Engineer: The target is an EthD domain-containing protein from Hyphomicrobiales.

Its sequence: MIKITYTVFPRVDLDYRTAMRLWMEDHGALVVRHAESLRLVRYVQTPRGVFAAVEAAMARSRSIDPPHPLGLAELYWNSREELDFSFTDPVARNAYRELLEDEKRFAEWKLSSPWIGEERVVIGAEAR

The starting minibinder: SLYDELTEEILRAAIAELEKRSDEQARIYRDIAQRMLRAIRKADPEQRAFQRWVVRKVERYLRA

Predicted structure:
Amino acid sequence: MIKITYTVFPRVDLDYRTAMRLWMEDHGALVVRHAESLRLVRYVQTPRGVFAAVEAAMARSRSIDPPHPLGLAELYWNSREELDFSFTDPVARNAYRELLEDEKRFAEWKLSSPWIGEERVVIGAEAR
Amino acid sequence: SLYDELTEEILRAAIAELEKRSDEQARIYRDIAQRMLRAIRKADPEQRAFQRWVVRKVERYLRA
């Protein structure tokens, strides 16, 4: 499957709990409402959770300055053709506009670098 | 607090340096920094950690 991967950073001027709720509840529901028009087949939110000590240890061992995102969003299509449709179809393009407007309520989206790739499953079952 | 005052001082200096630049990245960082400055004293610990990471990101941009 082909996917867009997007790290979600909260607005700097919004409390973390509110940003998380707006992302997971409100934005998640909006993606569900637009999924058919976008031809999305899978949408996954991975909120950054209760593993702060482990995350800090991993950052120390790698000598990195860890970011503190809300989490990760992953959007899946069955094929490149279906993804390309989502960027060209007028209804799908309107869905993307609505999603971006909603993101401005809770995200510093200009700090993110979304990327697109084909998932290569090394262990386990392929995402569907 | 002393931590909040130090962070505010850093942000004001960064905003002043960003105002000297006209590129789009500087405008983006200036907007973020100004909003952050207005929110710094009310930030919870997780928000504060993210804000510190953003400050370091802006500082790296200014040194480049």

Analyst: All structures and binding changes here are computed predictions, not laboratory measurements.

Engineer: The first variant changes the binder's I to V at position 28 and F to L at position 50. I28, in helix 2, touches target K110, and F50, in helix 3, lies against target F9, P10, V12 and H68. What happens?

Analyst: Predicted affinity holds about steady, so the starting design stays. Both smaller residues keep their partners, suggesting that these spots tolerate some trimming of a hydrophobic side chain.

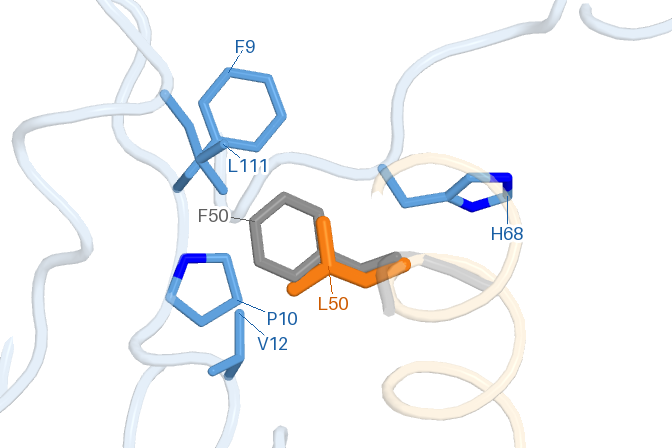
F to L at position 50 near target F9, P10, V12, H68 and L111, with the old side chain gray, the new one orange and the target blue. In every panel, a dashed line is a polar contact in that particular model; the description keeps to bonds found in a majority of the models.

Engineer: Next come M to Q at position 36, F to L at 50 and R to Y at 56. M36, in helix 2, contacts target V12; R56, in helix 3, forms a salt bridge with target D65.

Analyst: The variant is predicted to bind far more weakly. Q36 only grazes V12, and D65 loses its salt bridges to both position 56 and binder R60. Since L50 was tolerated before, the other two mutations are likelier causes.

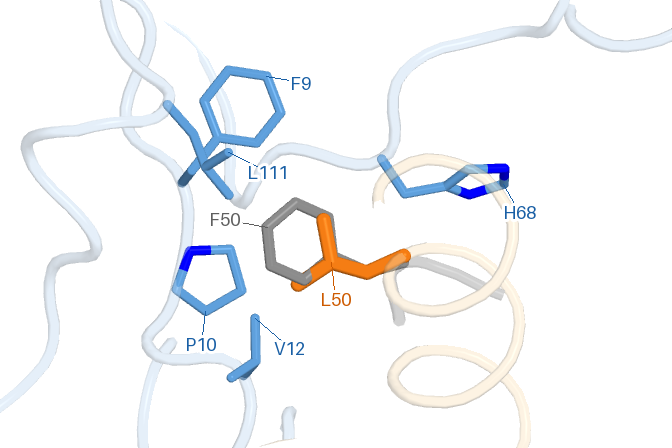
F to L at position 50, beside target F9, P10, V12 and H68.

Engineer: What about D to Y at position 44, Q to Y at 47, Q to M at 51 and W to N at 53? Loop residue D44 hydrogen-bonds to the backbone of target Y16. In helix 3, Q47 bonds to the target backbone at V12 and L14, Q51 at V12, and W53 at D65 while covering F9 and P67.

Analyst: Predicted affinity falls sharply, and the binder cannot be placed reliably. Changing several backbone-bonding residues, including a large aromatic one, may remove too much support at once.

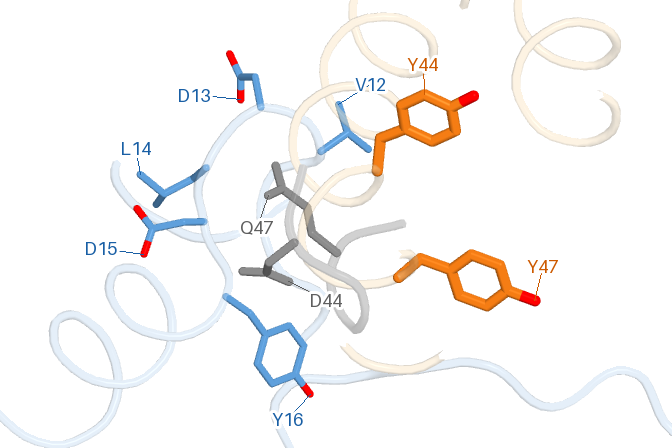
Q to Y at position 47 and D to Y at 44, overlaid on the earlier pose near target V12 through Y16.

Engineer: Suppose we pair M to Y at position 36, next to target V12, with R to Y at 56, opposite target D65.

Analyst: That is predicted to bind much more weakly. Both tyrosines reach those partners, but D65 again loses both salt bridges. A neutral ring probably substitutes poorly for a positive charge, though Y36 may contribute.

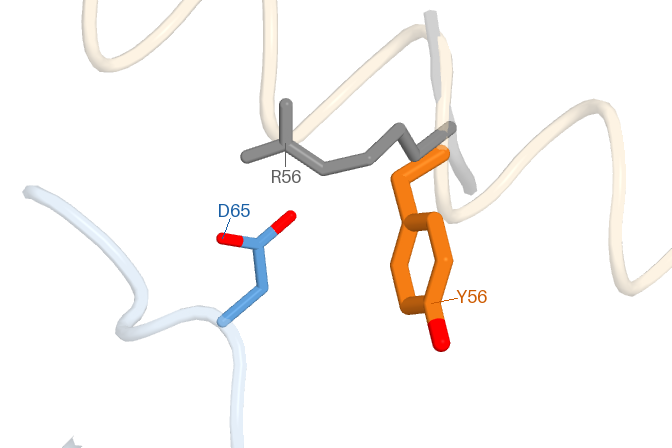
R to Y at position 56, with target D65.

Engineer: In helix 2, take I to V at position 32 and A to I at 39. I32 touches target V12 and L111, and A39 touches target D13.

Analyst: Predicted affinity falls. V32 no longer reaches L111, I39 puts hydrophobic bulk against acidic D13, and binder D44 and Q51 lose their backbone hydrogen bonds. Either mutation could be responsible.

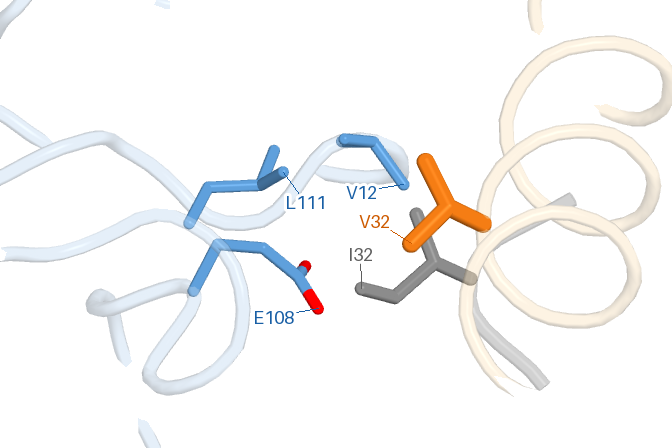
I to V at position 32, among target V12, E108 and L111.

Engineer: How about I to W at position 28, beside target K110, and R to H at 35? R35, in helix 2, contacts target R11 and V12 and forms salt bridges with D13 and E108.

Analyst: There is a large fall in predicted affinity. W28 adds contact with target L111, but binder I32 loses it, and H35 only touches D13. Shorter and mostly uncharged, histidine is probably unable to link the two acids.

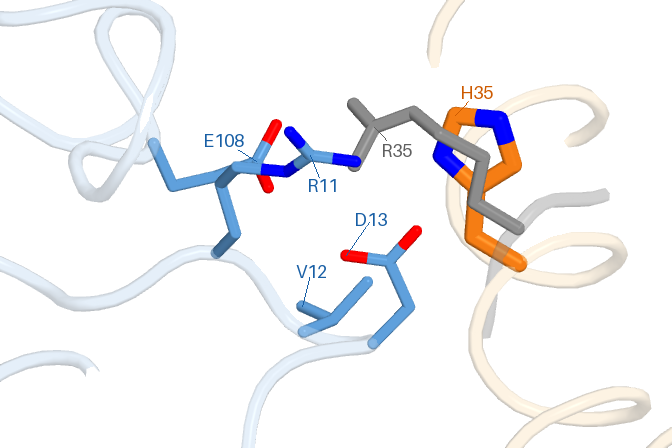
R to H at position 35, near target R11, V12, D13 and E108.

Engineer: Now I to L at position 28, I to N at 32, Q to F at 47 and A to S at 49. The old residues meet target K110, V12 and L111, the V12 and L14 backbone, and H68, respectively.

Analyst: Predicted affinity drops steeply, with no dependable binding arrangement. Phenylalanine's side chain cannot make Q47's hydrogen bonds, which is one possible cause among these mutations.

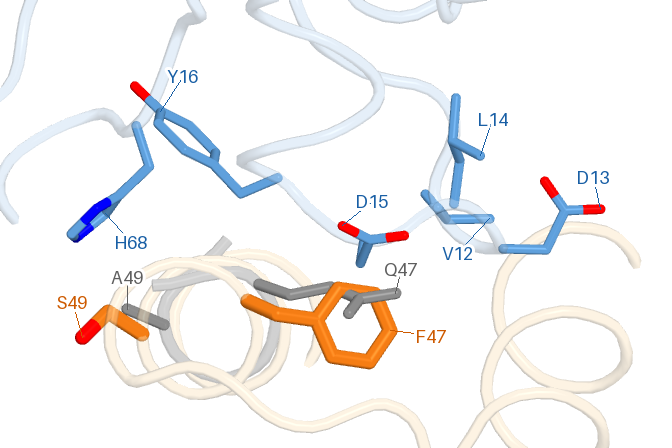
Q to F at position 47 and A to S at 49, with target V12 through Y16 and H68.

Engineer: Another variant has I to L at position 28, D to P at 44, E to D at 46 and F to L at 50. I28, D44 and F50 have their original partners; E46, in helix 3, touches target Y16 and pairs with target R48.

Analyst: It is predicted to bind more weakly. L28 keeps K110, but P44 loses the Y16 hydrogen bond, D46 trades its partners for target R17, and L50 misses V12. The looser hold around Y16 may matter.

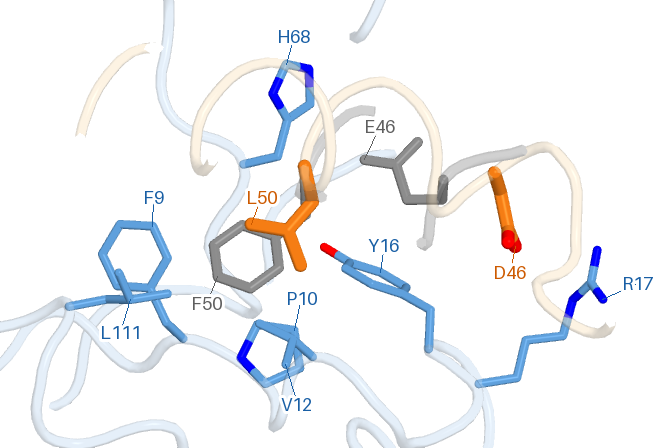
F to L at position 50 and E to D at 46, near target F9, P10, V12, Y16, R17 and H68.

Engineer: And I to S at position 32, giving up the residue against target V12 and L111, plus R to N at 56, facing target D65?

Analyst: Predicted affinity goes down. S32 hydrogen-bonds to target E108 and N56 to D65, but these neutral bonds apparently do not repay the lost hydrophobic contact and salt bridge.

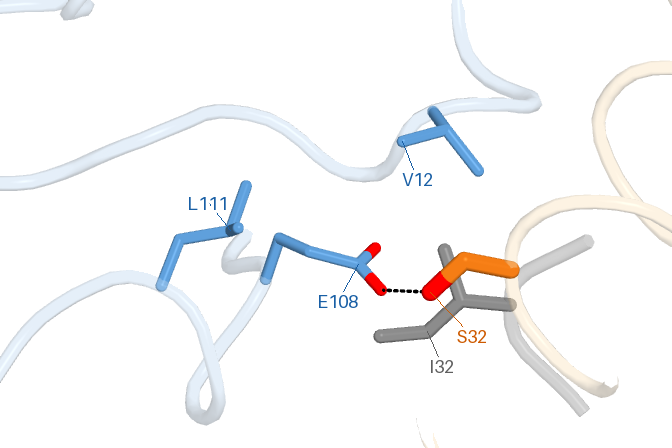
I to S at position 32, with target V12, E108 and L111.

Engineer: Consider S to G at position 1, K to A at 20 and Q to M at 51. S1, at the chain's start, and K20, in helix 1, have no lasting target contact. Q51 bonds to target V12's backbone.

Analyst: This is predicted to bind more tightly and becomes the best design so far, carrying all three mutations forward. M51 just brushes V12, while binder Q47 gains contact with target D15. Q51's hydrogen bond looks dispensable, but the contacts don't explain the gain.

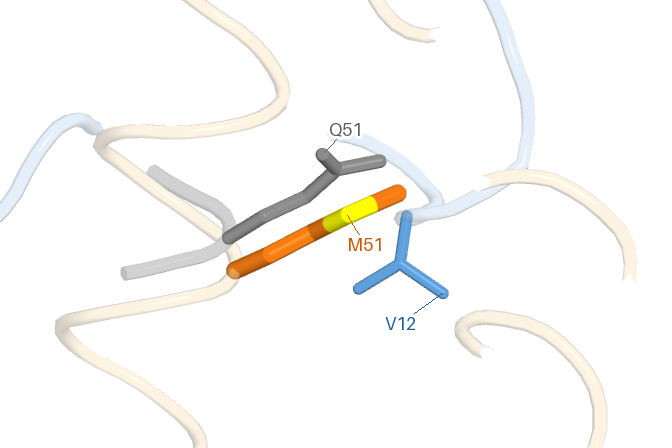
Q to M at position 51, beside target V12.

Engineer: On that design, take R to W at position 35, M to A at 36 and R to K at 56. These residues engage target D13 and E108, V12, and D65, respectively.

Analyst: Predicted affinity falls a long way, and the complex is too uncertain to read. Lysine preserves the charge at 56, so I suspect the loss of R35's salt bridges or M36's bulk.

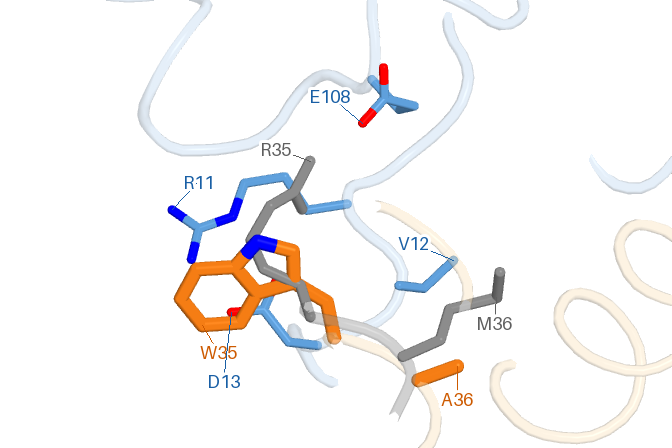
R to W at position 35 and M to A at 36, near target R11, V12, D13 and E108.

Engineer: What of R to Q at position 27, I to K at 32, E to K at 46 and A to L at 49? R27, in helix 2, sits near the like-charged target K110. I32 meets target V12 and L111, E46 meets Y16 and R48, and A49 meets H68.

Analyst: The variant is predicted to bind far more weakly and has no trustworthy placement. K46 could repel target R48, and L49 could crowd H68, but neither effect is isolated.

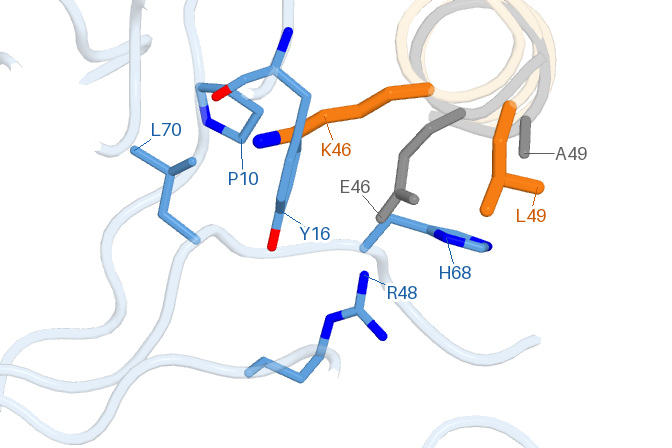
A to L at position 49 and E to K at 46, overlaid on the earlier pose near target Y16, R48 and H68.

Engineer: Next are A to R at position 39, M to W at 51 and R to H at 56. A39 touches target D13, M51 skims V12, and R56 pairs with D65.

Analyst: Predicted affinity declines. R39 touches D13 without forming a salt bridge, W51 rests against V12, and H56 hydrogen-bonds to D65. Losing the charge pair at 56 may outweigh the added contact.

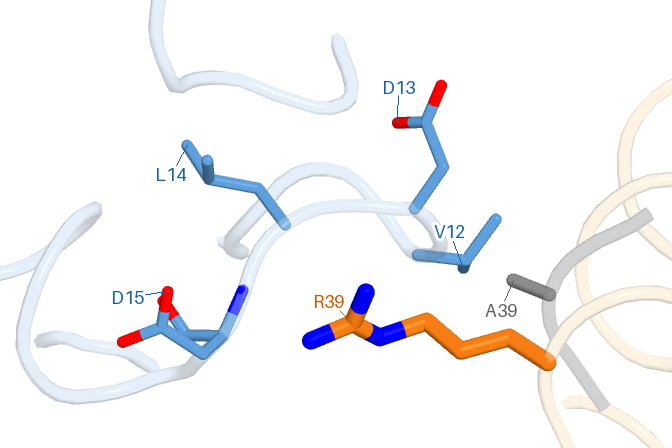
A to R at position 39, alongside target V12 through D15.

Engineer: Then M to K at position 36, A to I at 49 and R to Y at 56, where the old residues contact target V12, H68 and D65?

Analyst: Much weaker binding is predicted, without a credible docked structure. Putting a charge against hydrophobic V12 while removing one opposite D65 plausibly mismatches both sites.

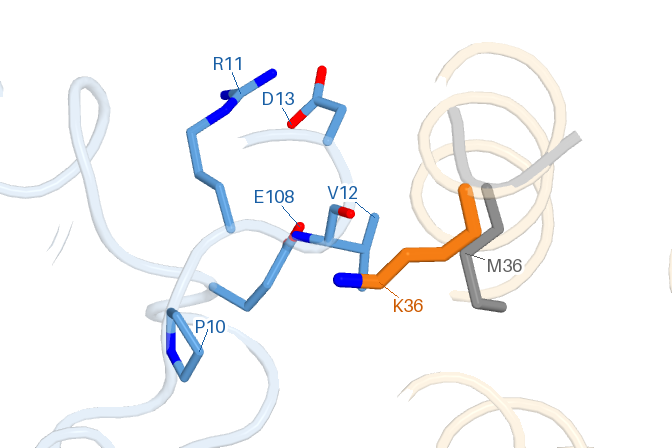
M to K at position 36, overlaid on the earlier pose near target P10 through D13 and E108.

Engineer: Here we have Y to I at position 29, D to T at 44, E to M at 46 and F to L at 50. Y29, in helix 2, grazes target L111, and D44 now only brushes target D15 and Y16. E46 meets Y16 and R48, and F50 covers the patch around P10.

Analyst: Predicted affinity plunges, leaving the binder's position unresolved. Methionine cannot form the salt bridge with R48, although the other mutations may also hurt.

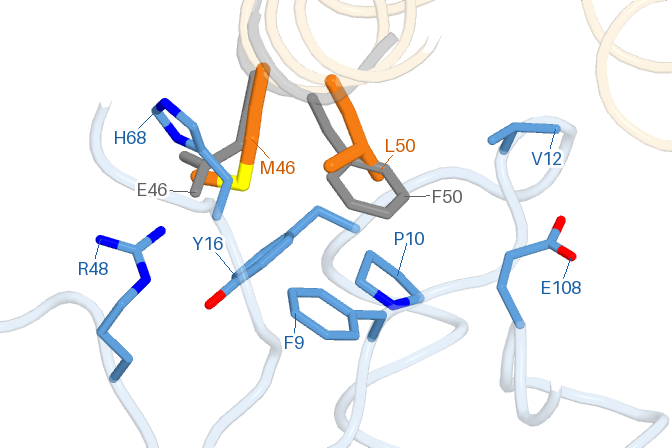
F to L at position 50 and E to M at 46, overlaid on the earlier pose near target F9, P10, V12, Y16 and R48.

Engineer: How do R to Q at position 35, M to Y at 36 and W to I at 53 fare? R35 links target D13 and E108, M36 touches V12, and W53 spans F9, D65 and P67.

Analyst: They are predicted to bind far more weakly, in no well-defined orientation. Removing both a charged link and a broad aromatic surface probably costs too much.

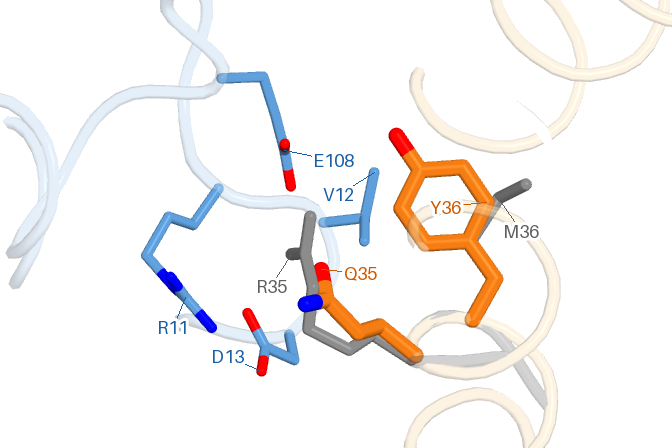
R to Q at position 35 and M to Y at 36, overlaid on the earlier pose near target R11, V12, D13 and E108.

Engineer: Take R to L at position 30 and I to K at 32, both in helix 2. R30 has no regular target partner, and I32 lies against target V12 and L111.

Analyst: Predicted affinity rises, and both mutations enter the best design so far. K32 keeps contact with L111, forms a salt bridge with target E108 and hydrogen-bonds to W109's backbone. Binder W53 and K57 also gain contact with L111. Lysine's long stem and charged tip seem suited to this mixed surface, so its earlier loss may reflect the accompanying mutations. L30 could contribute too.

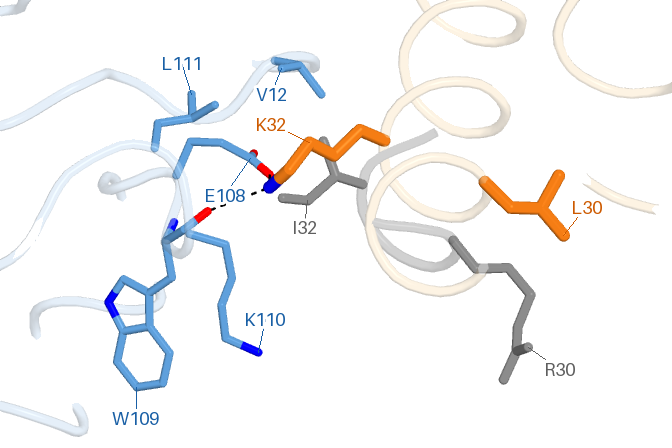
I to K at position 32 and R to L at 30, with target V12 and E108 through L111.

Engineer: From there, we have Y to F at position 3, I to T at 10, F to H at 50 and V to L at 55. Y3 near the chain's start, I10 in helix 1 and V55 in helix 3 make no consistent target contact. F50 touches target F9, P10, V12, H68 and L111.

Analyst: This variant is predicted to bind more tightly, so all four carry into the best design so far. H50 gives up H68 and L111 but keeps the others and hydrogen-bonds to P10's backbone. Binder D44 regains its bond to target Y16. A ring that can both stack and hydrogen-bond may help, though its share is not isolated.

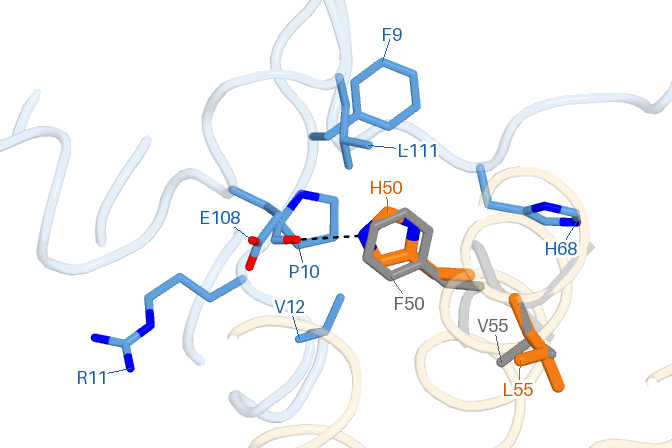
F to H at position 50 and V to L at 55, near target F9 through V12, H68 and L111.

Engineer: What about M to W at position 36, against target V12, and H to T at 50, which touches target F9, P10 and V12?

Analyst: Predicted affinity falls heavily, and no reliable complex emerges. Tryptophan may be too bulky beside V12, and threonine too short to replace histidine's contacts.

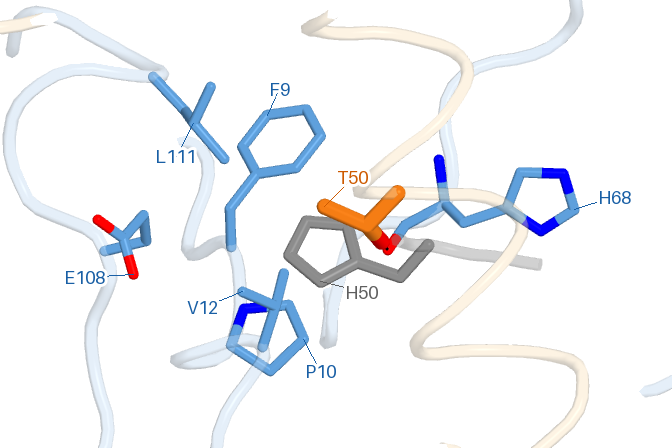
H to T at position 50, near target F9, P10, V12 and H68.

Engineer: Which design is best overall?

Analyst: The one that introduced H50. It is predicted to bind far more tightly than the start, with a confidently modelled interface.

Its sequence: GLFDELTEETLRAAIAELEARSDEQARIYLDKAQRMLRAIRKADPEQRAHMRWVLRKVERYLRA

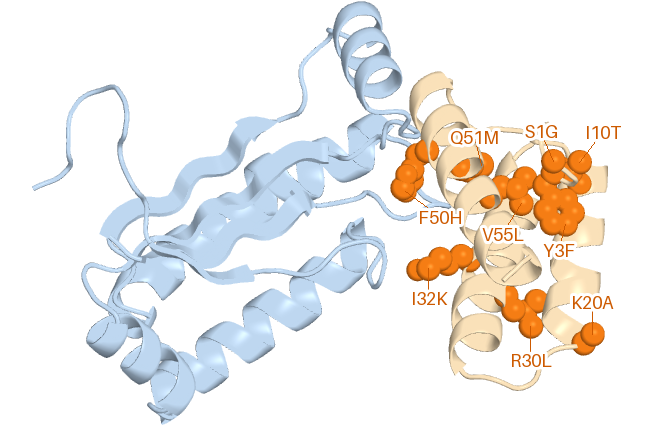
The final complex, with the target pale blue, the binder pale orange and side chains that differ from the start as orange spheres.

Engineer: So what does this target want from a binder?

Analyst: The predictions favor hydrophobic cover for its loops, combined with well-placed charges and backbone hydrogen bonds. In binder helix 2, that means R35 between target D13 and E108, K32 reaching E108 and W109, and a flexible hydrophobic M36 against V12. In helix 3, they favor Q47 bonding to the V12 and L14 backbone, H50 at P10, a broad W53 across F9, P67 and L111, and R56 opposite D65. Acidic D44 and E46 are worth keeping near target Y16.

They disfavor removing the arginines at 35 and 56, replacing M36, putting aromatics at 47, shortening 32, or enlarging the alanines at 39 and 49. Every variant changed several positions, so these preferences remain inferences from combinations.